# Side-chain replacements in a nanobody against a plasmid stabilization protein

The target is a plasmid stabilization protein from Thermodesulfobacteriota.

Target sequence: MVFQIIYTERAKKDLDELKADKSKKKILKAIIKSIKFLAQNPKHPSLKTHQYYSIAPVYPGQRVWEAYAQDKTPAAYRVFWCYGPKKNQITIISITPHP

Starting nanobody (VHH), numbered sequentially along the chain: EVQLVESGGGLVQPGGSLRLSCAASGFTSTVYIMAWFRQAPGKEREGVSGIIPLIDETYYADSVKGRFTISSDNAKNTVYLQMNSLRPEDTAVYYCARLDNLTLDPLSPENMEYWGKGTLVTVSS

Here is the predicted structure of the unmutated complex.
């Protein structure tokens, strides 16, 4: 099943900030690659997907997950996401550097 | 309302050039694919070129590689197709299309979610 990707207003702002920073061109490409993997298979091993508790749920009954945009390193950008709102959809909540 | 508007079609001699434009309005998504398709009389609509404007990643059908160049101007929400070394077999109605799912083939017409009305390109002596 291929998921439709939905972006929150925060995720859109995060992407806009990355787009505006020319030094982030490579990481922006890596983030987009991770979102492509996420849409095809959220459990893909390269995403290192795991549950994340410090971000409030966006939809009732949905947990927040964390995926890595690069190798799992302290400097890697994280993609925070959840399933929904529809069954075939994934929502990108935020895209941030290392906490 | 969302809208895609093509322009720049016309009559050109073989070997000539044209630049097509596709202006997008009303869309809210940040991550998307824009693509050009074409349909000659009696033929199926086929993919020509695609771009992910956010990261400037481009795609081309083999038949147009080296002759056509897709580009985007994000400030104007506009995508361009520069067509050089035009041949009579490039004659077609050219359509701008949009897809908000990056995992689907950008050159497959069945994947597109939004379509423009098209602009006619005629390559003839």
């Amino acid at each position: 099943m291929v998921f439709q990707i939905i972006y929150t207003e925060r995720a859109k702002k995060d992407l806009d900030e990355l787009k505006a920073d020319k030094s982030k061109k490579k990481i922006l490409k890596a983030i987009i690659k991770s979102i492509k993997f996420l849409a095809q298979n959220p459990k893909h091993p390269s995403l290192k997907t795991h549950q994340y508790y410090s971000i409030a749920p966006v939809y009732p009954g949905q947990r927040v997950w964390e995926a890595y945009a690069q190798d799992k390193t302290p400097a890697a950008y994280r993609v925070f996401w959840c399933y929904g709102p529809k069954k075939n959809q994934i929502t990108i909540i935020s895209i941030t550097p290392h906490p | 309302e969302v809208q895609l508007v093509e322009s720049g079609g016309g009559l050109v001699q073989p070997g000539g050039s044209l630049r097509l434009s596709c202006a997008a309005s009303g869309f809210t998504s940040t991550v998307y694919i824009m693509a050009w398709f074409r349909q000659a009389p009696g033929k199926e609509r086929e993919g020509v070129s695609g771009i992910i404007p956010l990261i400037d990643e481009t795609y081309y059908a083999d038949s147009v590689k080296g002759r056509f160049t897709i580009s985007s101007d994000n400030a104007k929400n506009t995508v361009y197709l520069q067509m050089n070394s035009l041949r009579p077999e490039d004659t077609a109605v050219y359509y701008c299309a949009r897809l908000d799912n990056l995992t689907l083939d950008p050159l497959s017409p069945e994947n597109m979610e939004y379509w423009g009305k098209g602009t006619l390109v005629t390559v003839s002596s």

All structures and changes in binding described here are computed rather than measured.

## Design 1: L54A

In the prediction, the L54A variant seems to bind the target less strongly than the parent sequence, here the starting nanobody. Binder L54, in CDR2, rests against target K19, L28 and I32. The alanine variant cannot be placed reliably on the target, but a methyl group probably covers too little of this largely aliphatic surface. Leucine is retained.

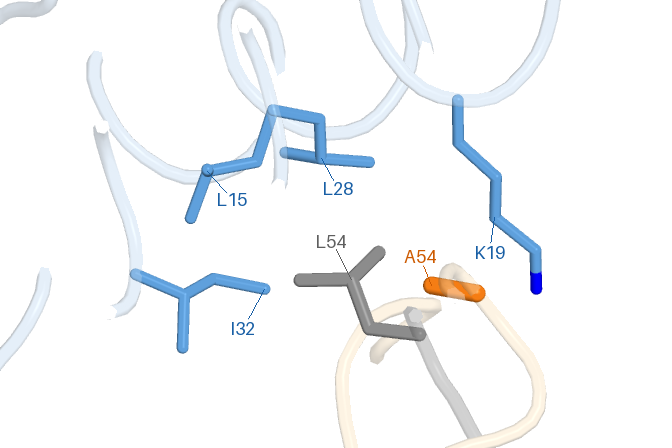
L54A, with the old side chain in gray, the new one in orange and target L15, K19, L28 and I32 in blue. In every panel, a dashed line is a polar contact in that particular model; some don't hold up in repeat predictions, and the text doesn't count them.

## Design 2: I52T/L54N

With I52T/L54N, the predicted association with the target deteriorates. In CDR2 of the parent sequence, I52 only grazes target K36, while L54 lies against target K19, L28 and I32. Both replacements exchange hydrocarbon for polar groups, which are costly to bury without hydrogen-bond partners. That may explain the loss, although the variant has no dependable model and neither replacement is isolated. Both are discarded.

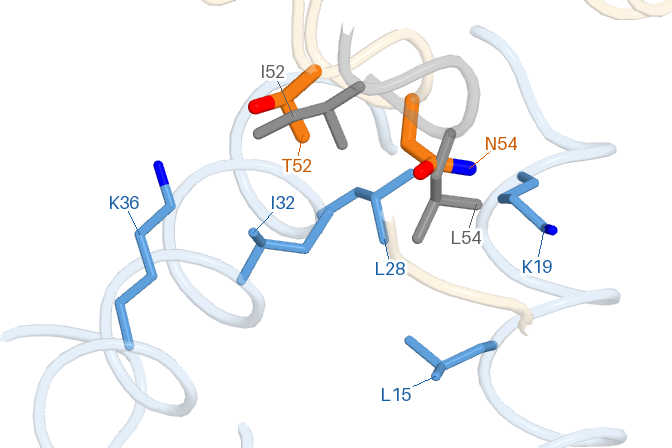
I52T/L54N with target L15, K19, L28, I32 and K36.

## Design 3: V31S/L102V

The binder with V31S/L102V is expected to bind the target less avidly than the parent sequence. Binder V31, in CDR1, contacts target Y7, and binder L102, in CDR3, contacts target I32 and K36. Serine is smaller and more polar than valine, and valine is shorter than leucine, so either replacement could reduce nonpolar contact. The new binding geometry is uncertain, and the parent sequence stands.

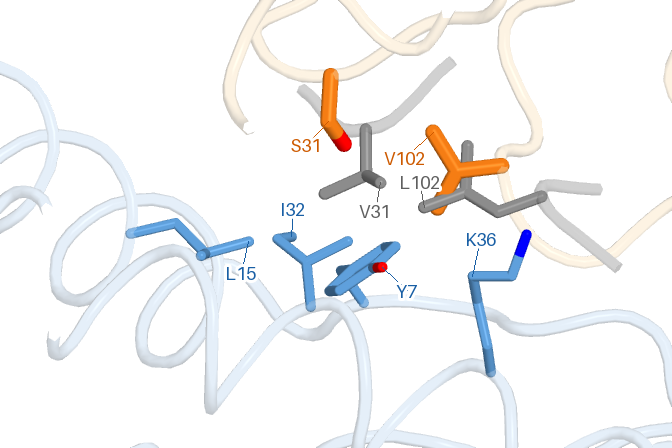
V31S/L102V with target Y7, L15, I32 and K36.

## Design 4: I55P

The I55P variant is predicted to bind less strongly than the parent sequence. Binder I55, in CDR2, lies along a target helix at L28, K29 and I32. Proline has less reach and restricts the backbone, so it may lose these contacts or distort the loop. No reliable complex is available to distinguish these explanations, and isoleucine stays.

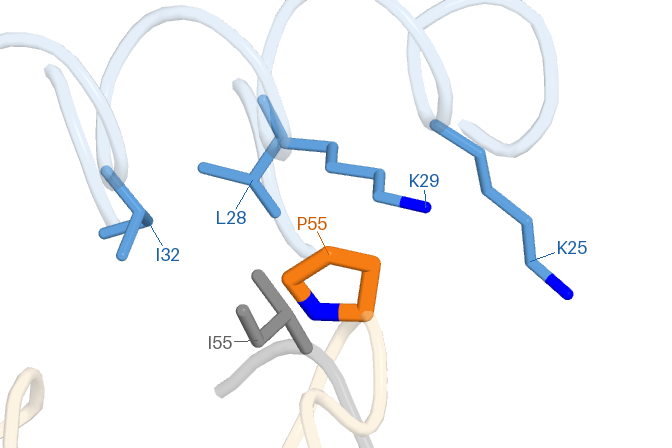
I55P with target K25, L28, K29 and I32.

## Design 5: V31G

With V31G, the computed association with the target seems to weaken. Glycine removes the CDR1 side chain that meets target Y7 and gives the backbone more freedom. Although the variant's placement is uncertain, this single replacement suggests that binder V31 contributes through nonpolar contact, loop shape or both. Valine is kept.

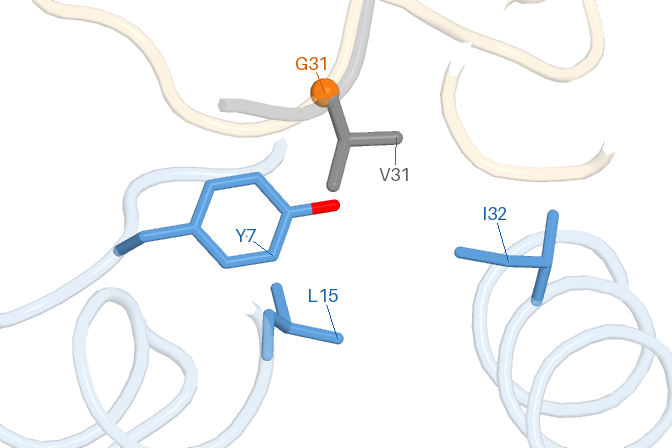
V31G, with the variant superposed on the parent pose, beside target Y7, L15 and I32.

## Design 6: T103A

The binder with T103A should, by prediction, bind more avidly than the parent sequence. This CDR3 position contacts target A39 both before and after the replacement, so the contacts alone do not explain the gain. One possibility is that a methyl group fits against the target alanine more easily than a branched side chain bearing a hydroxyl. T103A is carried forward into the parent sequence.

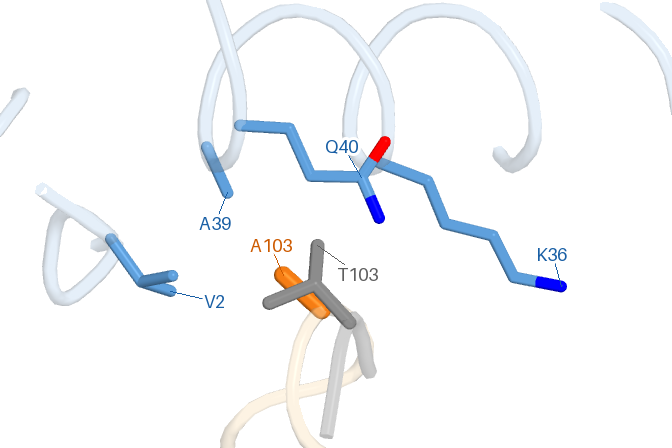
T103A with target V2, K36, A39 and Q40.

## Design 7: L102K

As modelled, the L102K variant seems to bind far less strongly than the parent sequence. Binder L102 lies against target I32 and K36. Lysine would bring a positive charge beside a hydrophobic residue and another lysine, making desolvation and repulsion plausible causes. Neither can be confirmed, because the variant has no well-defined position on the target. The replacement is dropped.

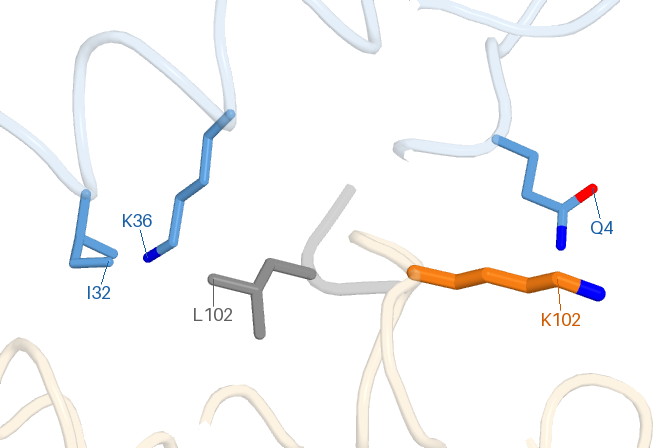
L102K, with the variant superposed on the parent pose, beside target Q4, I32 and K36.

## Design 8: V31S/I52F

With V31S/I52F, the predicted association deteriorates sharply. In the parent sequence, V31 meets target Y7, and I52 makes only marginal contact with target K36. Serine may weaken the former contact, in keeping with the glycine result, while phenylalanine may crowd CDR2. The complex is not modelled reliably, and the loss cannot be apportioned between the replacements. Neither is kept.

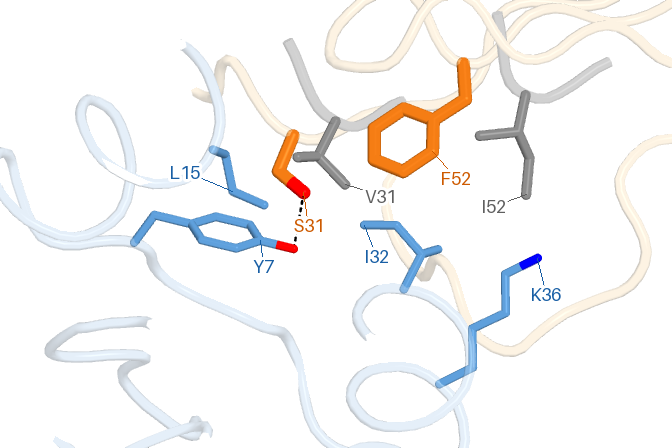
V31S/I52F with target Y7, L15, I32 and K36.

## Design 9: T30P

The binder with T30P is expected to bind more avidly than the parent sequence. Binder T30, in CDR1, only brushes target D16, whereas proline nestles against target Y7, K12 and L15. Nearby, binder V31 gains contact with target I32, while binder L102 loses its contact with that residue.

The nonpolar proline ring appears to suit a surface formed by an aromatic ring, a leucine and the aliphatic stem of a lysine, and it may also steady the loop. The contrast with I55P shows how much the effect of proline depends on its site. T30P joins T103A in the parent sequence.

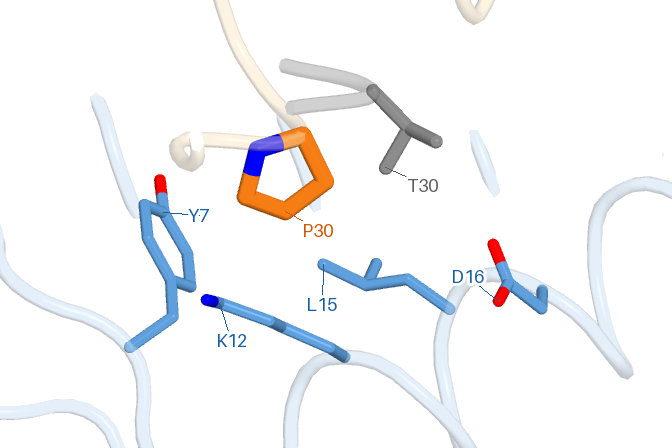
T30P with target Y7, K12, L15 and D16.

## Design 10: Y59H

The Y59H variant is predicted to bind about as strongly as the parent sequence. Neither tyrosine nor histidine at this CDR2 position makes persistent contact with the target, which probably explains why the exchange is tolerated. The parent sequence is unchanged.

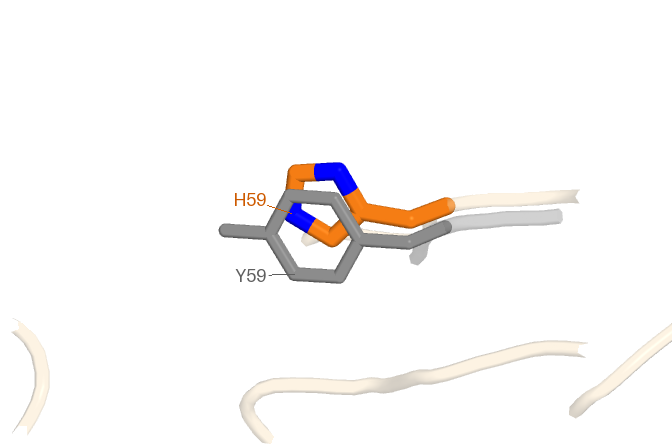
Y59H, with no target residue near enough to be drawn.

## Design 11: M112Y

With M112Y, the computed association with the target seems to hold. Binder M112, in CDR3, has no lasting partner on the target, and tyrosine acquires none. An aromatic ring apparently adds little where it does not engage the target, and the replacement is not adopted.

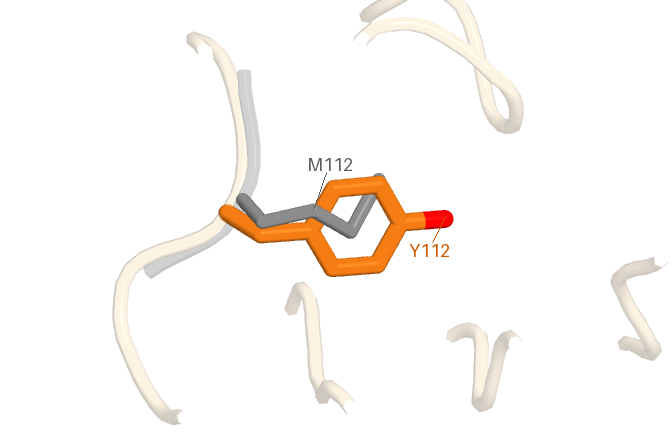
M112Y, with no target residue close enough to appear.

## Design 12: P30D

The binder with P30D is expected to bind less avidly than the parent sequence. The contacts of binder P30 with target Y7, K12 and L15 give way to a salt bridge with target K19, but the aspartate also lies close to the like charge of target D16. Elsewhere, binder E57 regains a salt bridge with target K36 that is present in the starting complex. These ion pairs apparently fail to offset the lost packing and the repulsion, so proline remains.

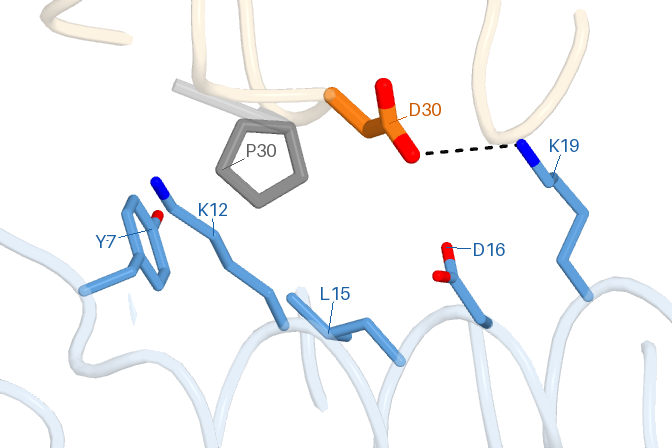
P30D with target Y7, K12, L15, D16 and K19.

## Design 13: L54Y/Y59H

In the prediction, the L54Y/Y59H variant seems to bind more strongly than the parent sequence. Binder L54 contacts target K19, L28 and I32 and forms a backbone hydrogen bond to K19, whereas Y54 retains only the packing against K19 and L28. Binder position 59 remains without a steady partner.

The surrounding interface also adjusts. Binder P30 gains a backbone hydrogen bond to target K19, binder E57 forms its salt bridge with target K36, and binder A103 reaches target V2. In exchange, binder T28 loses a backbone hydrogen bond to target K12, and binder I55 loses contact with target L28.

Because Y59H alone is neutral in the same parent sequence, L54Y is the likelier source of the gain. Its ring may offer a broad face to target L28 and the stem of K19 while seating the other loops more favorably. Both replacements are carried forward.

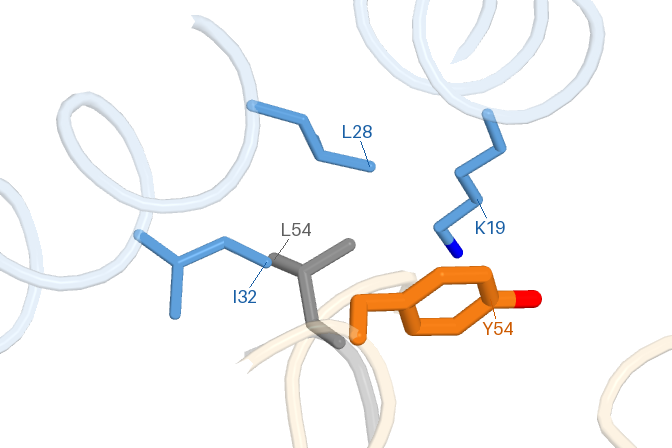
L54Y, with the previous binder superposed on the new pose, beside target K19, L28 and I32.

## Design 14: Y54T

With Y54T, the modelled association with the target weakens. Threonine still touches target K19 and L28, but binder E57 loses its salt bridge with target K36, and binder A103 loses contact with target V2. Reaching the same neighbors thus seems insufficient: as with alanine, the smaller side chain probably fills the site less well. Tyrosine is retained.

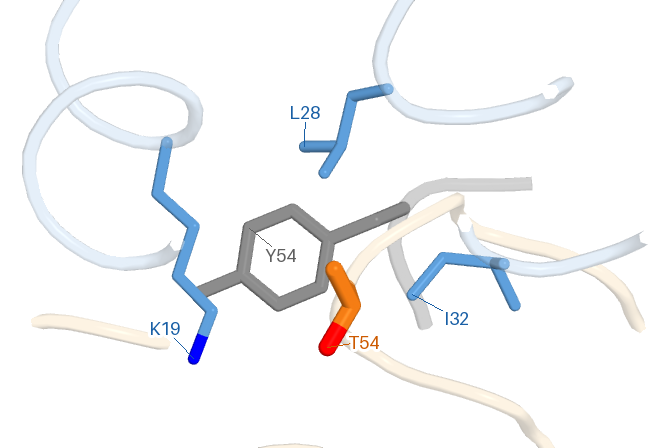
Y54T with target K19, L28 and I32.

## Design 15: Y54W/N101V

The binder with Y54W/N101V is predicted to bind far less avidly than the parent sequence. Tryptophan keeps the contact with target K19 but loses that with L28. In CDR3, N101 hydrogen-bonds to the backbone of target F3, whereas valine, whose side chain cannot form such a bond, only skims target V2, F3 and A39. Binder A103 also separates from target V2 and A39.

An ill-fitting indole, the loss of a polar anchor for CDR3, or both could be responsible. Neither replacement is examined alone, and both are discarded.

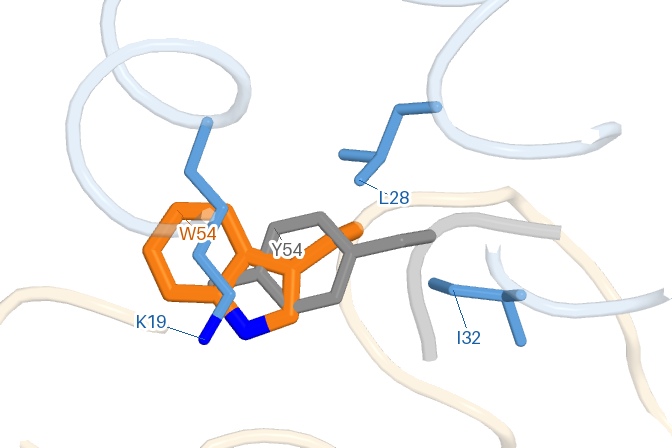
Y54W with target K19, L28 and I32.

## Design 16: S29I

As computed, the S29I variant seems to bind far less strongly than the parent sequence. Binder S29, in CDR1, makes only glancing contact with target Y7. Isoleucine has no persistent target contact, and the nanobody adopts a different pose. So faint a contact hardly explains the large loss; the bulky, branched side chain may instead disturb the loop that presents binder P30 and V31. Serine stays.

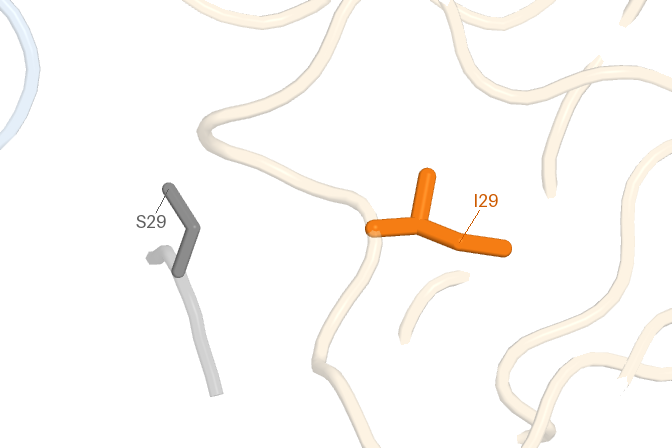
S29I, with the previous binder superposed on the new pose and no target residue near enough to be drawn.

## Final sequence and target preferences

The best sequence overall is that of design 13, which carries T30P/L54Y/Y59H/T103A. It is predicted to bind far more strongly than the starting nanobody, and its interface is modelled with confidence.

Final nanobody: EVQLVESGGGLVQPGGSLRLSCAASGFTSPVYIMAWFRQAPGKEREGVSGIIPYIDETHYADSVKGRFTISSDNAKNTVYLQMNSLRPEDTAVYYCARLDNLALDPLSPENMEYWGKGTLVTVSS

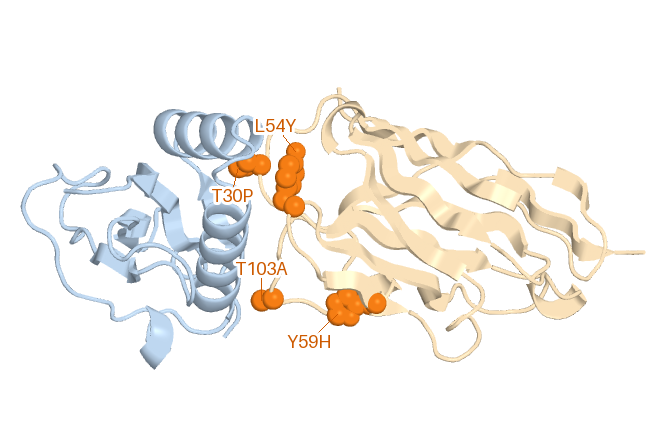
The whole final complex, with the target in pale blue, the binder in pale orange and the side chains that differ from the start as orange spheres.

The predictions favor a largely nonpolar interface spread across all three CDRs. In CDR1, they favor proline at position 30 against target Y7, K12 and L15, and valine at 31 against target Y7 and I32. In CDR2, they favor tyrosine at 54 against target K19 and L28, and isoleucine at 55 against target K29 and I32. In CDR3, they favor leucine at 102 beside target K36 and a small alanine at 103 against target V2, A39 and Q40.

The model also places binder L104 against target V2, pairs binder E57 with target K36, and hydrogen-bonds binder N101 to the backbone of target F3. These contacts appear worth preserving, although no single replacement tests them. Binder positions 59 and 112 tolerate the exchanges examined.

The predictions disfavor small side chains at binder position 54, glycine at 31, proline at 55 and isoleucine at 29. They also disfavor charges introduced near like charges, as with aspartate at binder position 30 or lysine at 102. Although this target surface is rich in lysine, the predictions favor preserving close nonpolar packing over trading it for a new salt bridge.